A helical minibinder against a YceD family protein

The starting design was a 67-residue minibinder that laid two helices against its target, a YceD family protein from Thermithiobacillus. All structures and binding effects described here came from computer prediction, not from laboratory measurement.

Target sequence: MLKTDAKWLDLRQIGERQETLAGQVSTAAMHRLRTVLTQVPPVVEVDLRLRREQAVVVAGGEIRLDGGIQCQRCLGDMPLLLVAPVHSGITASETLIGRMDESLEPVLVEGDRLELSAWVEDEILLSLPIAPMCTAWTGGVCPVSGIEPAVPAT

Starting binder: NSKLIKEIEELQEKYRKARKELFEIFAEMKKSGKRPDSKKLSKKIKEYKEAKKELIEKIFEYFEENQ

A model of the two together, with the target as the first chain:
């Protein structure tokens, strides 16, 4: 069982048998994420399975964040219920990228460890919606603010 | 704001293209049985890593400037 409160994910501890990384990861050290969100949760939820396949650590699952972000239409706060999928091949070796299934996202590390909070933060940032707006808005009145923006959606 | 959104979209495409080209090198190696030129492989890996880094940095800058 891999621990979600560890600073480092030690890749040498992950063999061919599937390991689980499930639970809460603190956002206290996720400074970029804390700047981006208008409501920052104290933790994010991770549910990841990791195993070594052909010398590469394959990580699959998801990261869930329940926070708040600024709506780019009305500029008010809106909830952000983000599910960031993880489907990554983690390796220190550039040539081992050729051994991974091409559906995997390569994650190149230095040494035999990965900083857990930084990796989770990167995955979340990459999954953020571009120009976040209230998810139900299809034109007309913004369902979060009740304001009808003057500029059409396109 | 529309300029910043277009910059993020362009970096997303650059990132997707760099990832695709990286895997194409390995796909060609598997079909031909020949290893790629080490300089070409190293260049594509660098392009992929930089494209990912640039995208993340621009996303962060976008949200920082809009608050």
């Amino acid at each position: 069982m891999l621990k979600t409160d560890a600073k480092w994910l030690d890749l040498r501890q992950i063999g061919e048998r599937q390991e689980t990384l499930a639970g809460q990861v603190s956002t206290a050290a996720m400074h970029r994420l804390r700047t981006v969100l208008t409501q920052v949760p104290p933790v994010v939820e991770v549910d990841l399975r990791l195993r070594r396949e052909q010398a590469v650590v394959v990580a699959g699952g998801e990261i869930r964040l329940d926070g708040g972000i600024q709506c780019q239409r009305c500029l008010g706060d809106m909830p952000l219920l983000l599910v960031a999928p993880v489907h990554s091949g983690i390796t220190a070796s550039e040539t081992l990228i050729g051994r991974m299934d091409e559906s995997l996202e390569p994650v190149l590390v230095e040494g035999d460890r990965l900083e857990l909070s930084a990796w989770v933060e990167d995955e979340i940032l990459l999954s953020l919606p571009i120009a976040p707006m209230c998810t139900a808005w299809t034109g007309g009145v913004c369902p979060v603010s009740g304001i009808e923006p003057a500029v059409p959606a396109t | 704001n529309s300029k910043l959104i277009k910059e993020i979209e362009e970096l997303q495409e650059k990132y997707r293209k760099a990832r695709k080209e990286l895997f194409e090198i390995f796909a060609e190696m598997k079909k031909s049985g020949k290893r790629p030129d080490s300089k070409k492989l190293s260049k594509k890996i660098k392009e992929y890593k930089e494209a990912k880094k640039e995208l993340i940095e621009k996303i962060f800058e976008y949200f920082e400037e809009n608050q």

On the binder's first helix, I5 and I8 rested on target I130, Y15 and R19 engaged target E105, and L22, F23 and F26 gathered around target I97. The second helix ran from target E94 and P106, past L126, to a largely hydrophobic patch where binder F63 met target V36, I69, L128 and P132. A script chose the substitutions, making each mutant from the best design so far, called the current lead.

The first mutant carried N66T, near the binder's C-terminus, where asparagine only brushed target Q70 and Q72. It was predicted to bind more tightly and became the current lead. T66 made a backbone hydrogen bond with target Q70, which may have steadied the end of the helix.

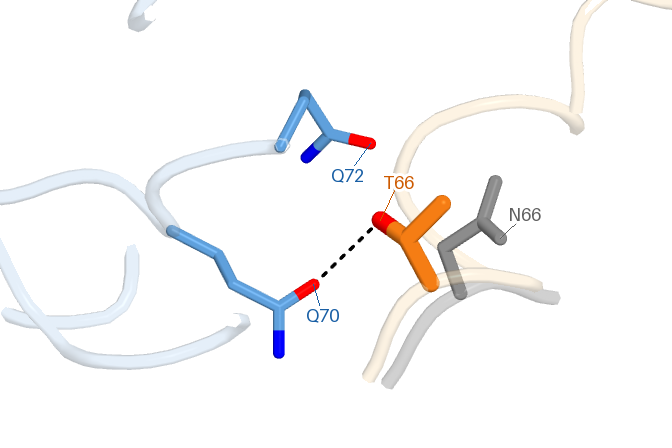
Binder N66T beside target Q70 and Q72, with the old side chain in gray, the new one in orange and target residues in blue. Each close-up shows one of several predicted models, with close polar atoms joined by dashes; the text counts only contacts that most of the models share.

L22A shortened a first-helix leucine that lay against target I97. The result was a large predicted loss, and the binder could not be placed reliably on the target. Alanine probably left too little hydrophobic surface to cover I97 or to support the binder's neighboring phenylalanines.

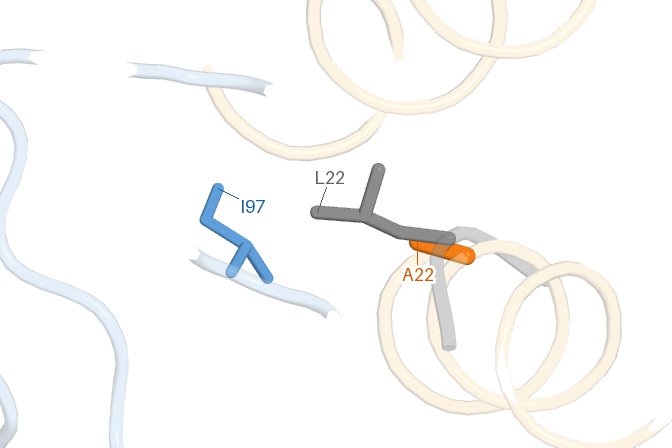
Binder L22A beside target I97.

Y62W replaced a second-helix tyrosine that, in the current lead, grazed target Q72 and A131. This mutant was predicted to bind far more weakly. With no dependable structure of the complex, the cause was uncertain, though tryptophan's larger ring system may have fitted poorly between the target's loops.

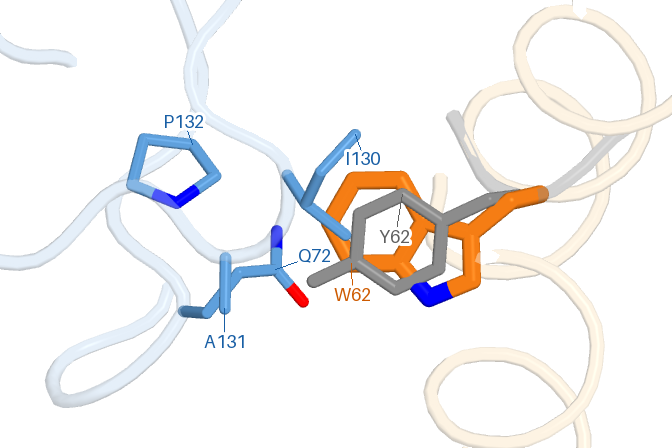
Binder Y62W with target Q72, I130, A131 and P132.

K30Y put tyrosine in place of a first-helix lysine that had only a glancing contact with target G98. A large predicted loss followed, with no convincing bound arrangement. So faint an original contact did not explain a change of that size.

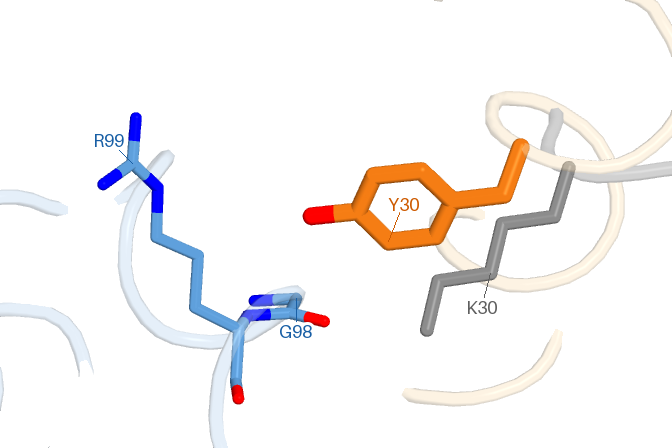
Binder K30Y near target G98 and R99.

L41F and T66K came together on the second helix, where L41 lightly touched target T95 and T66 had its backbone hydrogen bond with target Q70. The pair was predicted to bind much more weakly, and its position on the target was unresolved. Either the bulkier ring or the new positive charge could have been responsible.

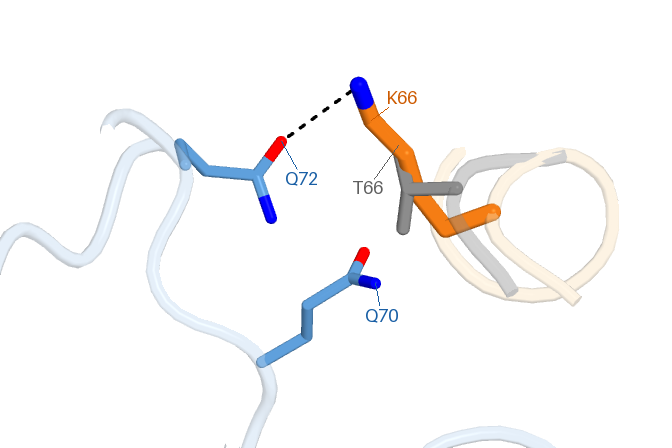
Binder T66K beside target Q70 and Q72.

The next mutant combined L55F, at a leucine resting on target L126, with Y62F, which removed the hydroxyl from the tyrosine near target Q72 and A131. It produced a large predicted loss and no trustworthy complex. Crowding at L126 and the missing hydroxyl were both plausible causes, but neither was tested alone.

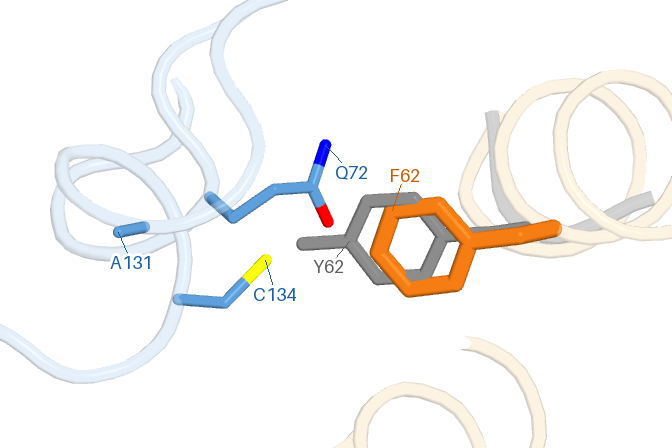
Binder Y62F with target Q72, A131 and C134.

F23R exchanged a first-helix phenylalanine nestled among target I97, M100, E102 and P106. Predicted binding was far weaker, and the binder had no clear placement. Although E102 offered an opposite charge, the other three residues were nonpolar and probably suited an aromatic ring better than arginine.

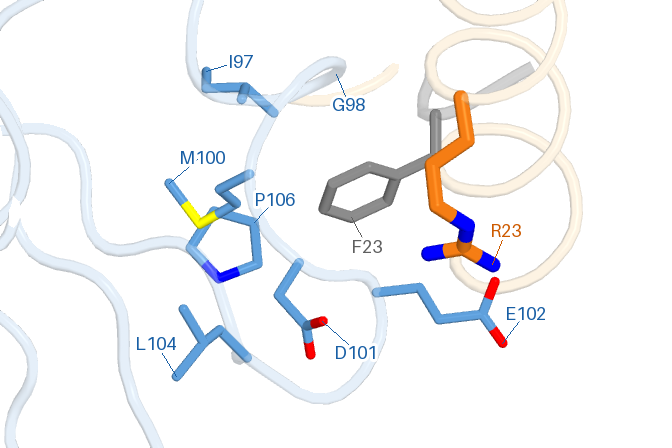
Binder F23R among target residues including I97, M100, E102 and P106.

F23Y added a hydroxyl to that same ring, while Q67E changed the terminal glutamine that hydrogen-bonded to the backbone of target T35 and V36. Together they gave a large predicted loss, leaving no reliable contacts to inspect. The hydroxyl may have been costly to bury, and a charged glutamate side chain cannot donate hydrogen bonds as glutamine can.

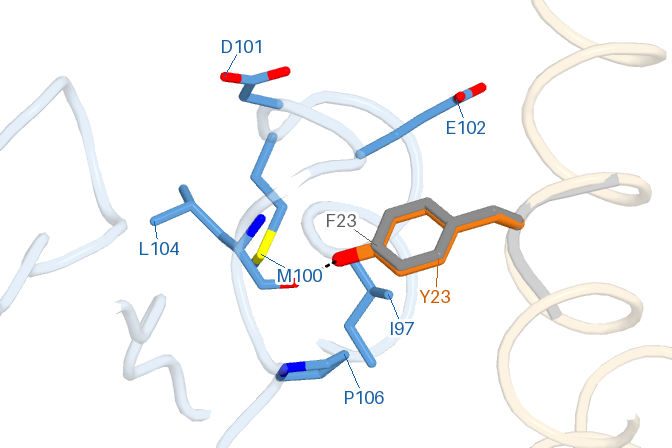
Binder F23Y among target residues including I97, M100, E102 and P106.

R19H replaced a first-helix arginine that formed a salt bridge with target E105 and hydrogen bonds to the backbone of target E102, S103 and L104. It brought a predicted gain and was carried forward. Histidine kept the bond to L104 and lay against E105, giving up the other bonds. Perhaps the shorter, less flexible side chain cost less to hold in place, since the contacts alone did not account for the gain.

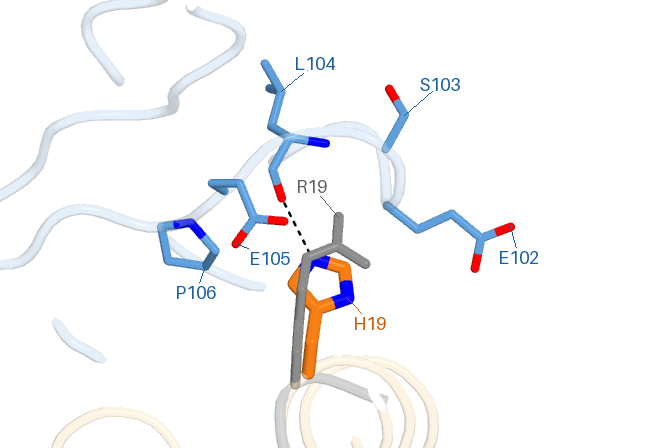
Binder R19H along target residues E102 to P106.

F26R and Y62M altered both helices: F26 had covered target I97 and G98, and Y62 was now hydrogen-bonded to target Q72. The mutant was predicted to bind far more weakly. R26 bonded to the backbone of target I97 and touched G98, M100 and E102, while M62 found no steady partner. Binder L22 and F23 both came off I97, and binder R35 ended up near the like-charged target R99. These changes probably outweighed some new contacts elsewhere, though neither substitution could be singled out.

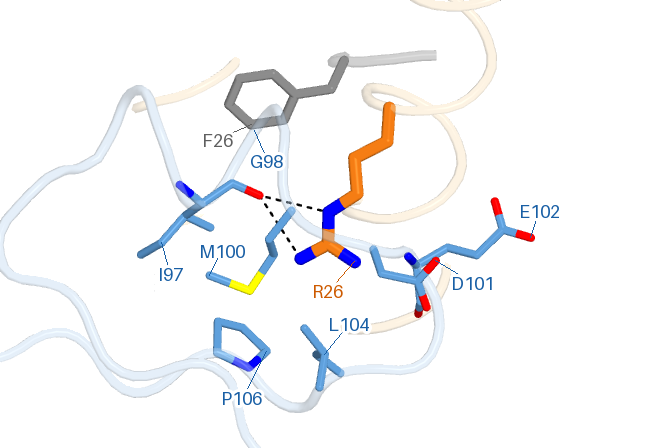
Binder F26R with target residues including I97, G98, M100 and E102.

I8V, Y15H and Y48H were made together. Binder I8 had touched target I130, both tyrosines had hydrogen-bonded to target E105, and Y48 had also rested on target P106 and bonded to its backbone. Predicted to bind more tightly, this mutant became the current lead. V8 still reached I130, both histidines bonded to E105, and H48 stayed on P106 without the backbone bond. Binder K49 left target L108, but binder K52 gained a salt bridge with E105 and binder S42 a hydrogen bond to target E94. The smaller side chains may collectively have let the helices settle closer to the target.

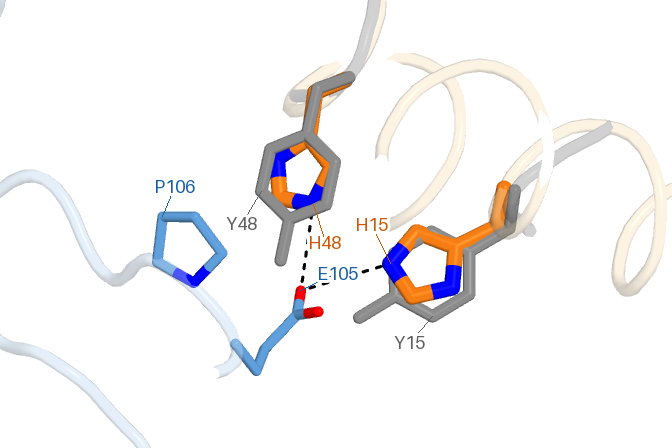
Binder Y48H and Y15H beside target E105 and P106.

F23L and F26L changed the rings around target I97, and in the same mutant K52R changed the lysine paired with target E105. The predicted loss was large. R52 formed salt bridges with both E105 and E123 on the target, but L23 touched only target E102 and L26 only target G98. Losing their cover of target I97, M100 and P106 seemed the likeliest cause, although the substitutions were not separated.

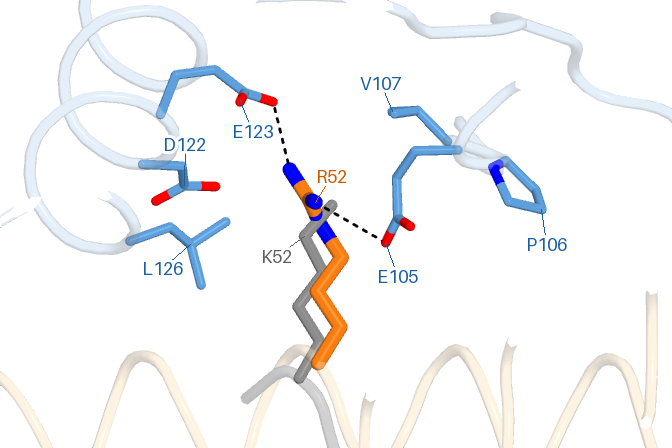
Binder K52R with target residues including E105 and E123.

K40I, K49R and T66L all fell on the second helix. Neither lysine had a lasting target contact, and T66 by now only skimmed target Q70 and Q72. Predicted binding was essentially unchanged, so the current lead stayed. R49 reached target L108, L66 leaned on target Q72 and binder Q67 bonded to the backbone of target T35, with no evident net benefit.

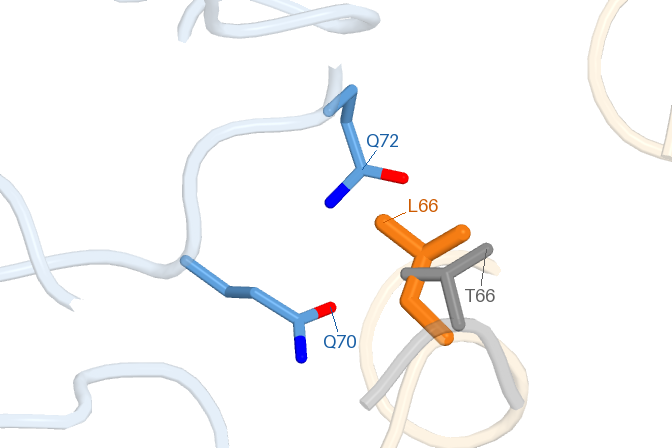
Binder T66L beside target Q70 and Q72.

K30H and Q67L replaced residues at the margins of the interface, with K30 just reaching target G98 and Q67 grazing target T35 and Q70. This combination was predicted to bind more weakly. H30 had no steady contact, while L67 settled against target V36 and Q70. The binder's end may have favored a polar side chain, or the fault may have lain in removing K30, as the earlier K30Y result suggested.

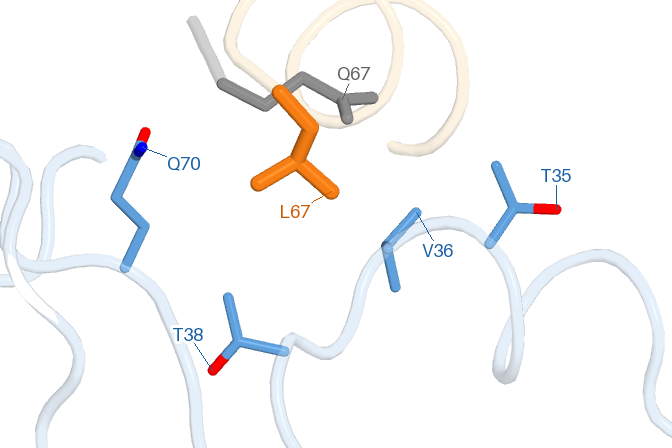
Binder Q67L with target T35, V36, T38 and Q70.

F26I was then paired with T66L, changing the ring on target I97 and G98 and the threonine loosely beside target Q70 and Q72. The outcome was a predicted gain, and both were kept. I26 touched G98 and L66 lay on Q72. Among other shifts, binder F23 traded target I97 for D101, binder L41 reached G98, and the backbone partner of binder Y62 moved from target A131 to I130. Since T66L had appeared in a neutral mutant, F26I may have driven this adjustment, but it was never tried alone.

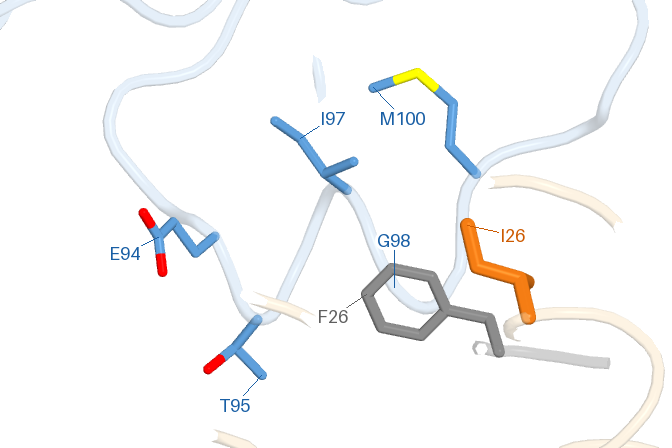
Binder F26I with target residues including I97, G98 and M100.

H48F and F63I changed the histidine that bonded to target E105 and touched P106, and the phenylalanine spanning target V36, I69, L128 and I130. A large predicted loss resulted. F48 touched both of its predecessor's partners but could not supply the hydrogen bond, and I63 reached only V36 and L128. Either the missing bond or the less completely covered hydrophobic patch could have explained it.

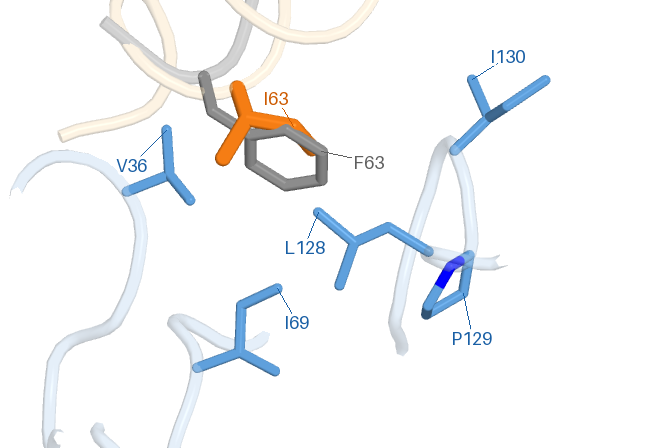
Binder F63I among target V36, I69, L128, P129 and I130.

E24S and E64V removed a glutamate from each helix, neither in steady contact with the target at this stage. The mutant was predicted to bind more tightly and took over as the current lead. S24 made no lasting contact and V64 only brushed target T35, so contacts explained little. Shedding negative charge may have helped against a site rich in acidic residues.

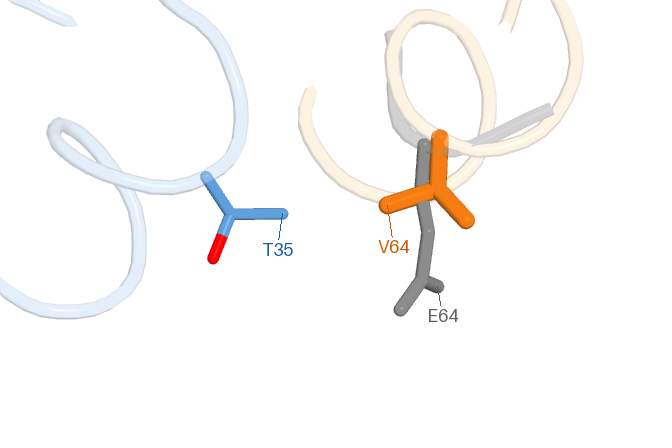
Binder E64V beside target T35.

A27R put arginine in place of a first-helix alanine with no stable target contact. Predicted binding stayed about the same, and the substitution was not kept. R27 formed a salt bridge with target E102, which perhaps did little more than repay the cost of drawing both charges away from water.

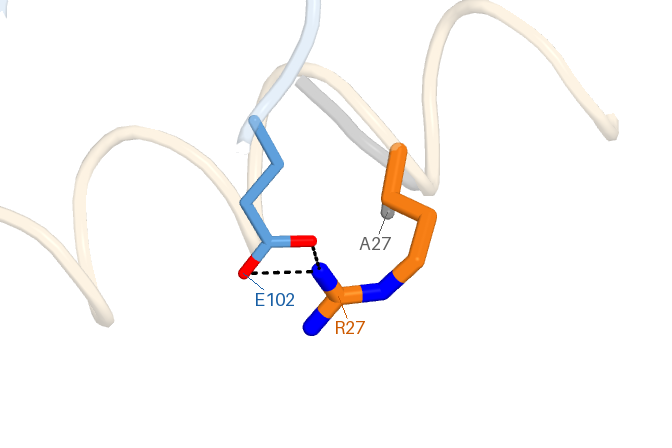
Binder A27R beside target E102.

The best design overall was the one formed by adding E24S and E64V. It differed from the start by I8V, Y15H, R19H, E24S, F26I, Y48H, E64V and N66L, the last by way of threonine. It was predicted to bind far more tightly than the starting design, with a confidently modelled interface.

Final binder: NSKLIKEVEELQEKHRKAHKELFSIIAEMKKSGKRPDSKKLSKKIKEHKEAKKELIEKIFEYFVELQ

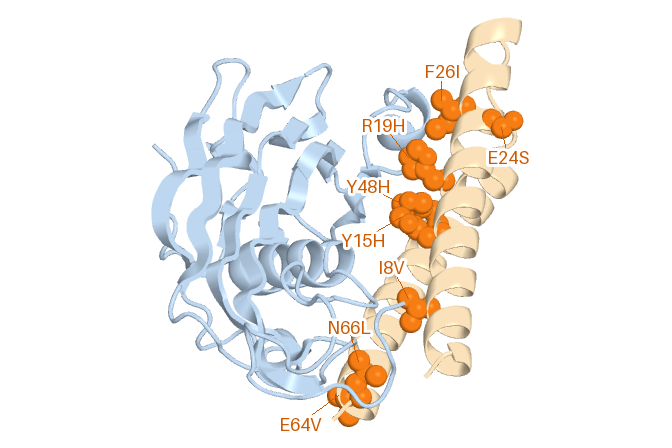
The whole final complex, with the target in pale blue, the binder in pale orange and side chains that differ from the start as orange spheres.

Against this target, the predictions favored two largely hydrophobic contact regions with a polar cluster between them. At one end, binder F23 lay against target M100 through E102 and P106, with aliphatic I26, L41 and I45 covering target I97 and G98. Toward the other, binder L55, I56 and I59 covered target L126, binder I5, V8 and Y62 met target I130, and aromatic F60 and F63 covered the patch around target V36. In between, target E105 was best served by compact histidines at binder positions 15, 19 and 48, alongside lysine at 52.

The predictions argued against trimming binder L22 to alanine, putting arginine at 23 or putting tyrosine at 30. Every mutant that replaced binder F23, K30, Y62 or Q67 showed a predicted loss, though many carried other substitutions, as did the one that removed H48 and F63 together. Added salt bridges did not reliably help. The favored binder kept its aromatic residues at 23, 62 and 63, offered hydrogen bonds to target E105, and carried fewer acidic side chains outside the interface.